Sequence substitutions in a minibinder against a Hibiscus DUF4283 protein

The target is a DUF4283 domain-containing protein from Hibiscus.

Target sequence: MSRALIVRLLRRSISYRVLWNHIQSLWQPLGRFQLVDLDNEYFKVKFEKEDDYTKVLIDGPWTIFGSYLTVQPWSREFSTSQLHLAYVVVWVRLPGLPIRYYTKNLFRCIVDVIGKVIKADYNIDVGERDKFVPFAVMVDLNKPLLPCVGIDDFTQRLEYEGLHQI

Starting binder sequence: MILLARIKGEVSRKIIRRIESRGARVHQEGNVLMIVLETEDRQTELPLMNRIVNIYLVEPGLKLEDIDFYHPESKKGKEFYEEIKRKLQ

The predicted pose of the binder on its target:
């Protein structure tokens, strides 16, 4: 167990010194950590304490200057020349979608355009007919969020619950 | 606001304590961990959802597909909520 993470600030450059100061405040680690500047805006962070490592890895998402700071475990196979995916989980709503489109296959198609589905309840409950059921979707932070999708000649708006603007 | 989650697999006590520290209640039954958070703070739900999803990064043997969320307004979510409330008594 290396207690090391790879981090990258999305859509912005950040200097070593500025990042160092922000993550001290943001994470408030109990022990010390080492920060190493890598190529392509990646940084490696190695923690002295396992609890700091676990906290940073699971307590996300983290933000600096209104942008997401992506966090992933370091591995020997890590390469700065590859784009590493960064995800966040959100609820997605389909306001005003006609009930005739509430089918399992259509929901899956719509959500697969947005991101990776974690859980979806496609059923229209008999006692709660006409209620919209949001999807829990893992969205790729490297891509802009889609505000809508096309269904035949119909444009369906997408609403994301609780997400900070990207 | 109600966050409902289920993890199929073993989760260490340390990680469970971190989930509970955000105000969530947790019940383990067999190889299933059931999680409920009842909060009036809109700013609490998304961070806890992401904390729960990221557990697979620190727990050996867990995969992303072992983690489920139920929306509290869905039929399955309402059933899950009633079940976990009974288990937590």
């Amino acid at each position: 167990m290396s207690r090391a993470l790879i981090v990258r600030l999305l859509r912005r450059s950040i200097s070593y010194r500025v990042l160092w100061n922000h993550i001290q405040s943001l994470w408030q680690p109990l022990g010390r950590f080492q920060l190493v500047d890598l190529d392509n805006e990646y940084f490696k962070v190695k923690f002295e304490k396992e609890d700091d490592y676990t906290k940073v890895l699971i307590d996300g998402p983290w933000t600096i200057f209104g942008s997401y700071l992506t966090v992933q475990p370091w591995s020997r196979e890590f390469s700065t020349s590859q784009l590493h995916l960064a995800y966040v989980v959100v609820w997605v709503r389909l306001p005003g979608l006609p009930i005739r489109y509430y089918t399992k296959n259509l929901f899956r198609c719509i959500v697969d355009v947005i991101g990776k589905v974690i859980k979806a309840d496609y059923n229209i409950d008999v006692g709660e007919r006409d209620k919209f059921v949001p999807f829990a979707v893992m969205v790729d932070l490297n891509k802009p969020l889609l505000p809508c999708v096309g269904i035949d000649d119909f444009t369906q708006r997408l609403e994301y619950e609780g997400l900070h603007q990207i | 606001m109600i966050l409902l989650a289920r993890i199929k697999g073993e989760v260490s006590r340390k990680i469970i304590r971190r989930i509970e520290s955000r105000g969530a209640r947790v019940h383990q039954e067999g190889n299933v961990l059931m999680i409920v958070l009842e909060t009036e703070d809109r700013q609490t739900e998304l961070p806890l959802m992401n904390r729960i999803v990221n557990i697979y990064l620190v727990e050996p043997g867990l995969k992303l597909e072992d983690i489920d969320f139920y929306h509290p307004e869905s039929k399955k979510g309402k059933e899950f909520y009633e079940e976990i409330k009974r288990k937590l008594q």

All structures and effects of substitutions described here are computational predictions, not measurements.

The first mutant changes E to K at position 45 and L to V at position 57, both in the binder's second helix, and scores far below the starting design. Originally, binder E45 hydrogen-bonds to target W91, and binder L57 rests against target L57 and P73. The mutant cannot be placed reliably on the target, so its contacts cannot show whether the charge reversal or the shorter side chain is responsible. The starting design remains the template, the best design so far, on which the next mutant is built.

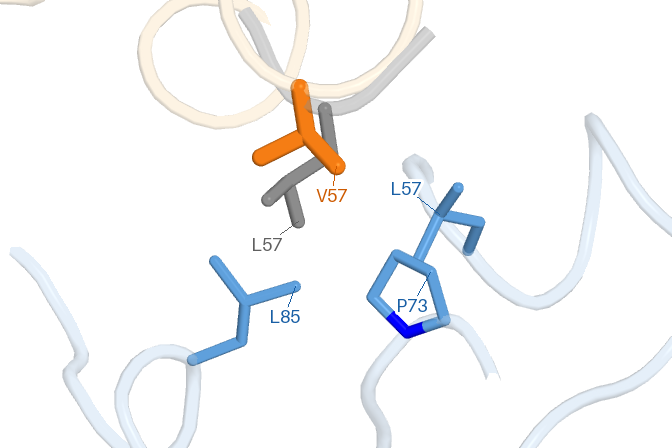
L to V at position 57 near target L57, P73 and L85, with the old side chain gray, the new one orange and target residues blue. Dashes in these pictures mark polar contacts in a single prediction; the text follows the consensus of the predictions, so the two can differ.

Changing M to L at position 49 and R to L at position 51 leaves predicted binding about the same. Binder L49 covers target V89 and W91 as the methionine did. Binder L51 stays against target I58 but gives up the arginine's salt bridge to target D59. That bridge may be dispensable, or offset by new contacts from binder R18 and V58. Neither substitution is kept.

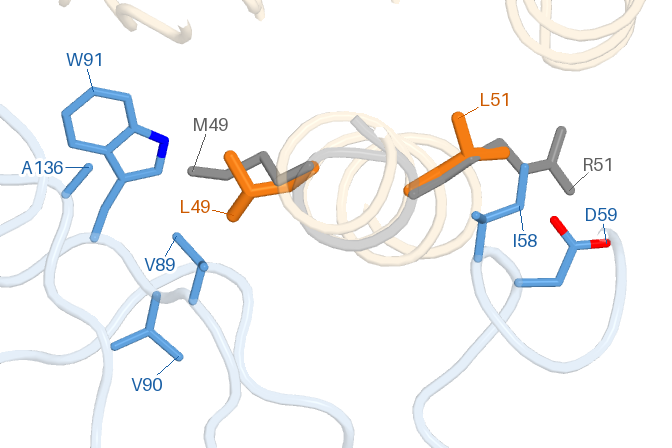
M to L at position 49 and R to L at position 51, with target I58, D59, V89 and W91.

A mutant with V to P at position 53 and E to D at position 73 is expected to reduce affinity. Binder P53 keeps the valine's contact with target V89 and adds target I118 and M138, while loop position 73 only grazes the target in either form. The contacts do not explain the decline, but proline lacks a backbone amide hydrogen and may destabilize the second helix. The template stands.

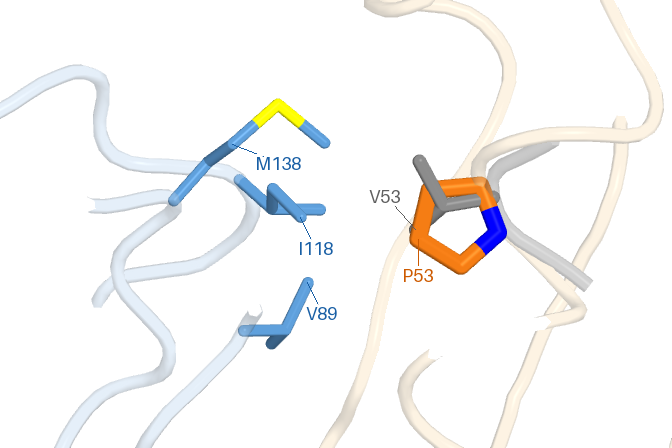
V to P at position 53, with target V89, I118 and M138.

With K to T at position 14 and R to K at position 51, the design scores level with the template and is not adopted. Binder K51 preserves both the packing against target I58 and the salt bridge to target D59. The bridges from binder K14 to target D51 and from binder R18 to target D59 disappear, suggesting that these first-helix charge pairs contribute little.

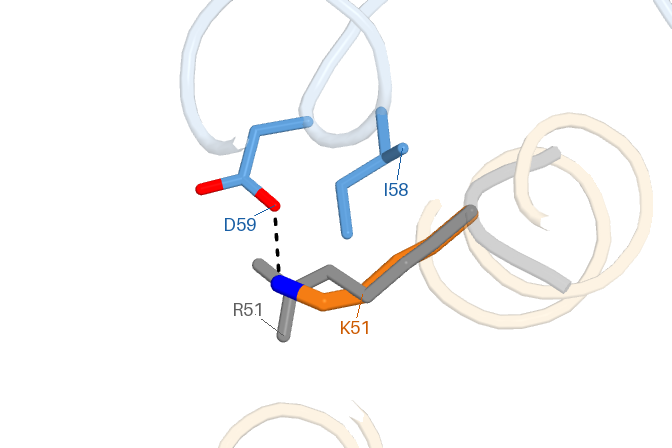
R to K at position 51, with target I58 and D59.

Combining I to S at position 15 with H to E at position 71 is predicted to strengthen binding greatly. Binder S15 loses the isoleucine's faint contact with target T54 and I58. Binder H71 lay against target W91 and P134, whereas E71 only brushes target A120. The binder shifts on the target: its R42 now lies against target W91, and its R18 trades a salt bridge with target D59 for one with target D51. The gain may come from this repositioning, though neither substitution is tested alone. This mutant becomes the template.

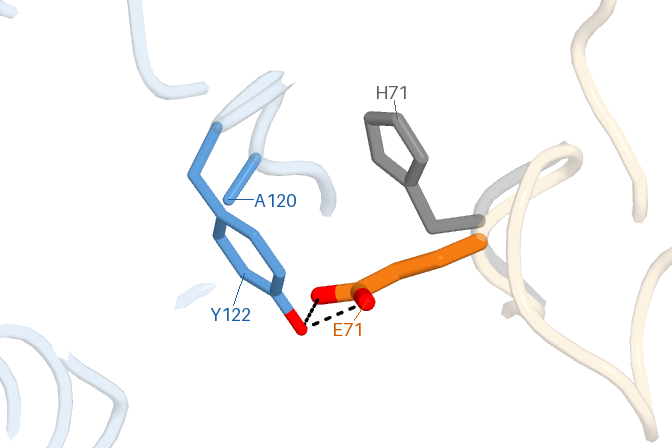
H to E at position 71, with the old binder laid onto the new pose, near target A120 and Y122.

The pairing of R to K at position 42 and L to A at position 57 is expected to hurt considerably. Binder R42 contacts target W91 and P134, close to the like charge of target R93; K42 keeps the tryptophan contact, loses the proline and forms a salt bridge with target D121. Binder A57 still reaches target L57 and adds target P73, while binder R18 loses its bridge to target D51. These contacts do not readily explain so large a drop, although alanine buries less nonpolar surface than leucine, and lysine lacks arginine's flat stacking group. Both substitutions are dropped.

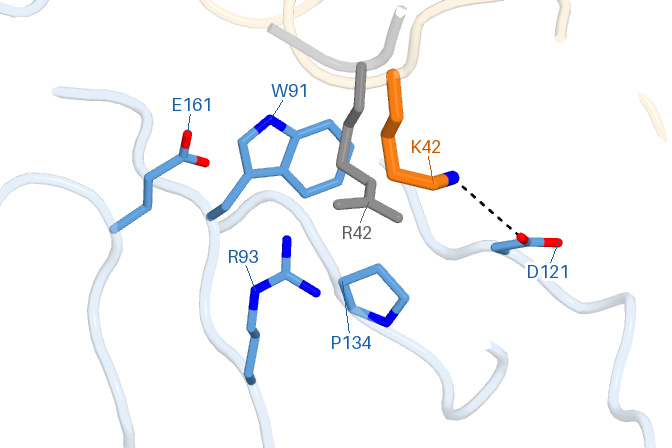
R to K at position 42, with target W91, R93, D121 and P134.

A mutant carrying K to R at position 14 and F to Y at position 69 is less likely to bind, by the model. Binder R14 loses the lysine's salt bridge to target D51, Y69 meets target I118 as the phenylalanine did, and binder R42 leaves target P134. Since losing the position 14 bridge was tolerated earlier, an added hydroxyl beside a nonpolar residue is a possible cause. The template is unchanged.

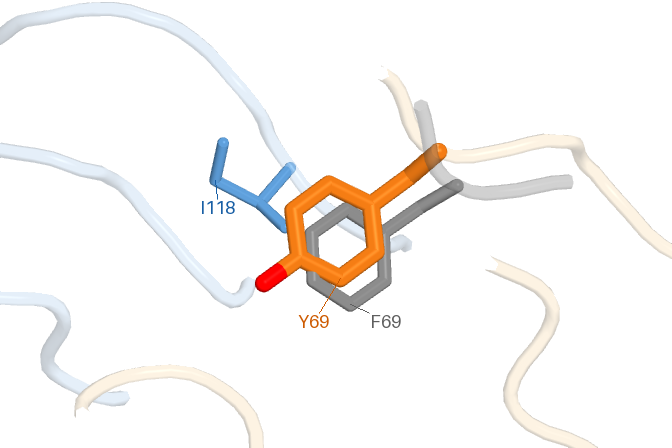
F to Y at position 69, with target I118.

Substituting E to L at position 45 and N to F at position 50 is predicted to weaken binding sharply. Binder L45 cannot form the glutamate's salt bridge to target K119 and hardly reaches the target. Binder F50 spreads across target I58, D59, G60, P61 and V89, but forfeits the asparagine's hydrogen bond to the target V89 backbone, and binder M49 also loses contact with that valine. Broader nonpolar contact apparently fails to replace the polar interactions, and the mutant is discarded.

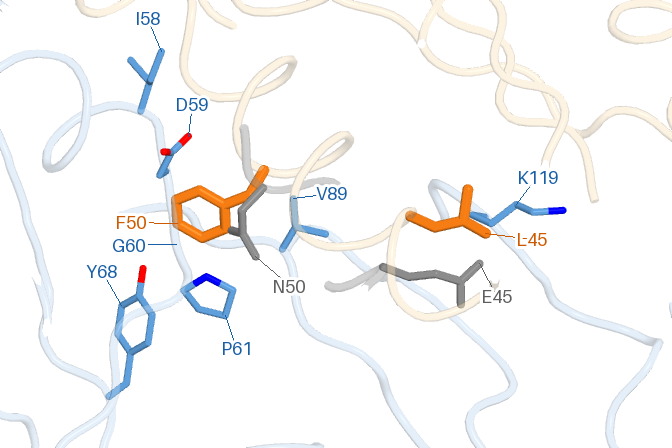
N to F at position 50 and E to L at position 45, with target I58, D59, G60, P61, V89 and K119.

The mutant with S to I at position 15 and P to R at position 47 scores above the template. The restored binder I15 lightly touches target T54 and I58. Where binder P47 only skimmed target G60, R47 lies against target L163. Binder R18 gains packing against target K55 and I58, and binder N50 against target P61, although first-helix salt bridges to target D51 and D59 are lost. Replacing proline may both steady the second helix and extend its reach, but its effect is not isolated. Both substitutions are carried forward.

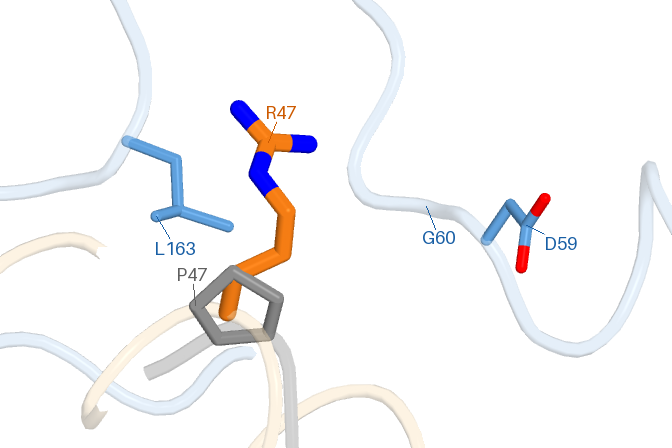
P to R at position 47, with target D59, G60 and L163.

Changing L to I at position 46 and E to P at position 71 is expected to reduce affinity. Binder L46 nestles among target V89, V90, W91, G162 and L163, while the differently branched I46 reaches only target V90 and W91. In this template, binder E71 contacts target K119 and A120 and hydrogen-bonds to the latter's backbone; P71 merely grazes target D121 and V133. Either loss could account for the result, and neither substitution is retained.

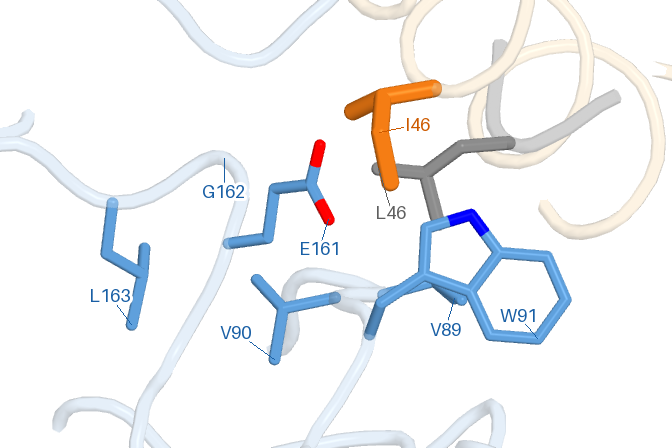
L to I at position 46, with target V89, V90, W91, G162 and L163.

Together, L to M at position 48 and Y to R at position 56 are expected to enhance affinity. Binder position 48 makes no consistent target contact in either form, and R56 only brushes target Y87, where the tyrosine had no stable contact. Direct contacts therefore explain little. The benefit may be indirect, since binder R22 gains a salt bridge to target D59, binder R47 hydrogen-bonds to that residue's backbone, and binder Q43 meets target L163. This mutant is the new template.

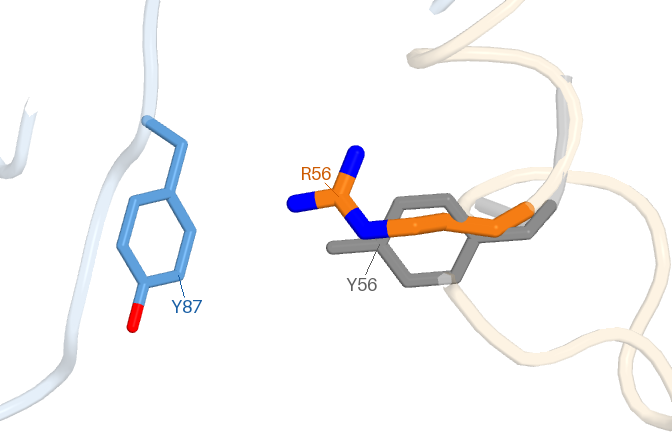
Y to R at position 56, with target Y87.

A mutant with R to H at position 18 and I to L at position 55 scores about the same as the template. Binder H18 keeps the arginine's packing against target K55 and I58 and adds a hydrogen bond to target D59. Binder L55 touches target I58 as the isoleucine did. The same surface stays covered, and the template is retained.

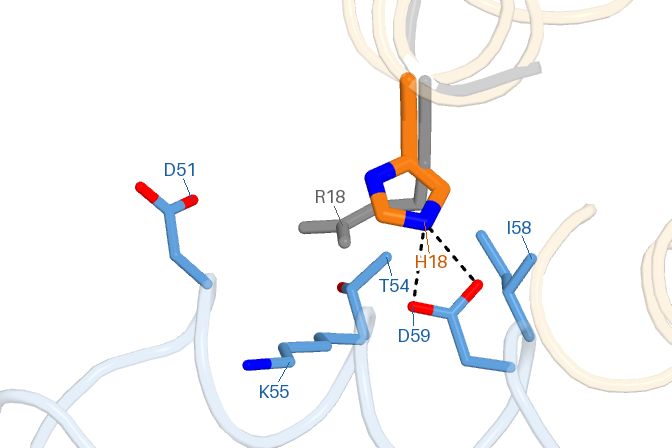
R to H at position 18, with target D51, T54, K55, I58 and D59.

When R to H at position 18 comes with E to K at position 40, predicted affinity is essentially unchanged. Binder H18 again hydrogen-bonds to target D59. Binder position 40 sits in a loop without lasting target contact before or after, which probably explains why reversing its charge is tolerated. The mutant is set aside.

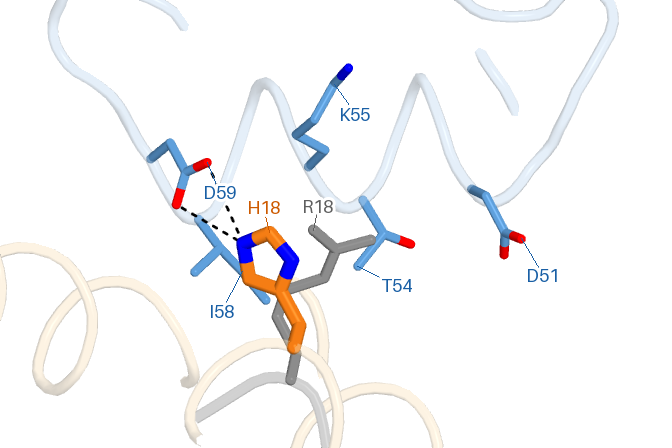
R to H at position 18, near target K55, I58 and D59.

Pairing R to H at position 18 with K to E at position 75 is expected neither to help nor to hurt. The histidine repeats its contacts with target K55, I58 and D59, and position 75, in the binder's third helix, does not engage the target with either charge. The template stays as it is.

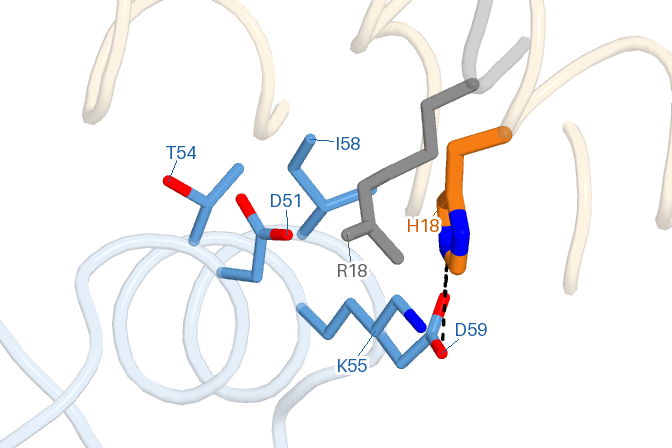
R to H at position 18, beside target T54, K55, I58 and D59.

The combination of S to P at position 12 and R to H at position 18 is about as likely to bind as the template, by the model. Binder loop position 12 has no persistent target contact as either residue. Binder H18 lies against target I58 and D59, hydrogen-bonding to the latter but leaving target K55, and binder Q43 loses target L163. These small rearrangements appear to matter little, and neither substitution is kept.

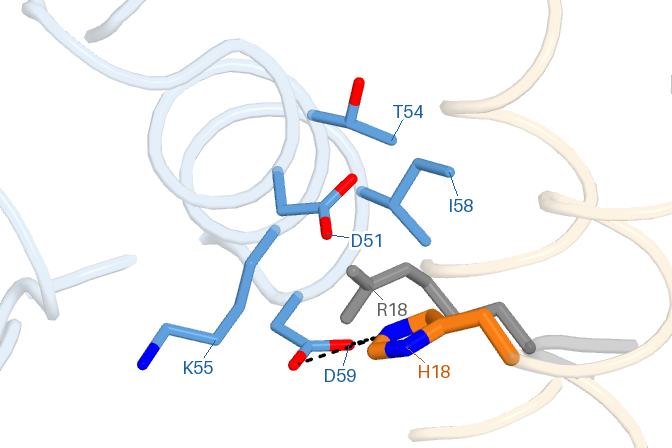
R to H at position 18, shown with target D51, K55, I58 and D59.

Introducing N to E at position 50 and E to Q at position 73 is predicted to weaken binding. Binder N50 contacts target P61, V89 and L163 and hydrogen-bonds to the valine's backbone; E50 touches target V88 and V89 without that bond. Binder Q43 also loses its hold on target G162 and L163, while Q73 gains only a glancing contact with target N123. As with phenylalanine at position 50, the missing amide is a plausible cause, since a charged glutamate side chain cannot donate a hydrogen bond. The mutant is not adopted.

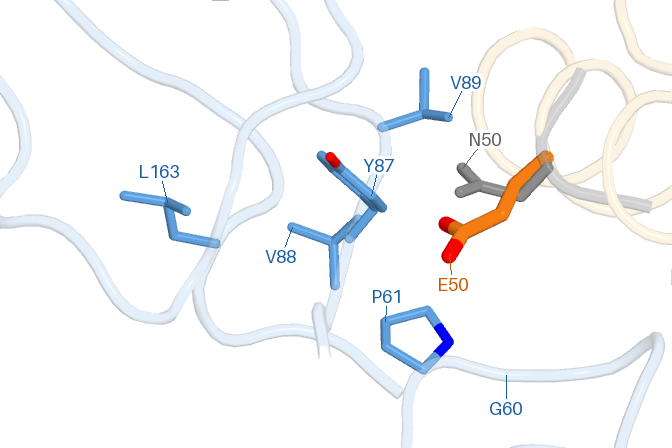
N to E at position 50, with target P61, V88, V89 and L163.

With R to H at position 18 and Y to E at position 81, the mutant scores on a par with the template. Binder position 81, in the third helix, has no regular target partner in either form. Binder H18 gains its hydrogen bond to target D59 while binder R47 loses its bond to that residue's backbone, perhaps an even exchange. The template stands.

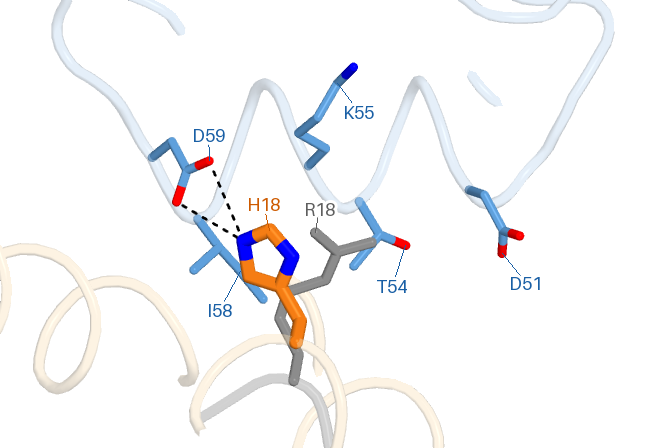
R to H at position 18, alongside target K55, I58 and D59.

Changing K to E at position 14 and E to Q at position 45 makes little difference to predicted binding. Binder K14 only skims target E50, D51 and T54, and E14 places a like charge near target D51. Binder Q45 stays against target W91 but loses the salt bridge to target K119, while binder R42 gains one with target E161. The position 45 charge thus seems replaceable when a similarly shaped polar residue keeps the tryptophan contact. Neither substitution is carried forward.

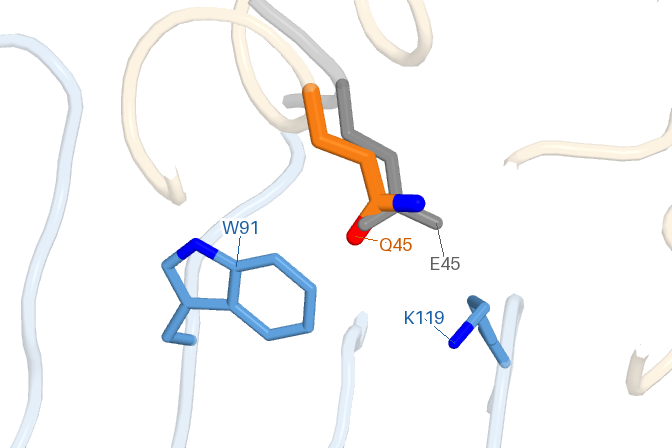
E to Q at position 45, with target W91 and K119.

The best design overall is the last template, which scores far above the start and has a confidently predicted interface. It carries P to R at position 47, L to M at position 48, Y to R at position 56 and H to E at position 71, with position 15 back to isoleucine.

Final binder sequence: MILLARIKGEVSRKIIRRIESRGARVHQEGNVLMIVLETEDRQTELRMMNRIVNIRLVEPGLKLEDIDFYEPESKKGKEFYEEIKRKLQ

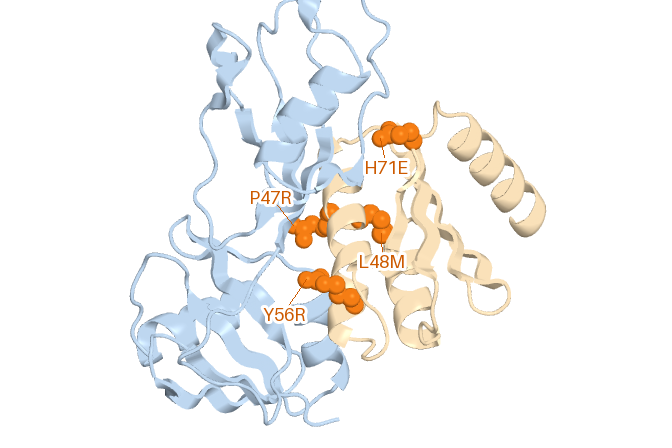
The final complex, with the target pale blue, the binder pale orange and side chains that differ from the start as orange spheres.

The predictions favor a binder whose second helix covers the target's nonpolar surface around V89, V90, W91 and L163 and continues to target L57 and I58. Because substitutions came in pairs, individual preferences are inferences. Near target W91, they point to arginine at binder position 42, glutamate or glutamine at 45, leucine at 46 and methionine or leucine at 49. Further along, they favor arginine over proline at 47, asparagine at 50 for its hydrogen bond to the target V89 backbone, and leucine at 57. Outside this helix, phenylalanine at 69 and glutamate at 71 suit the target stretch from I118 to A120. Binder M48 and R56 are favored as a pair despite little direct contact.

The predictions disfavor proline at binder positions 53 and 71, smaller side chains at 57, isoleucine at 46, lysine at 42, lysine or leucine at 45, tyrosine at 69 and loss of the amide at 50. Histidine at 18, removal of the salt bridge at 51 and changes at the noncontacting positions 12, 40, 75 and 81 appear roughly neutral. Overall, modelled binding seems to depend more on well-fitted packing and the bond to the target V89 backbone than on any single salt bridge.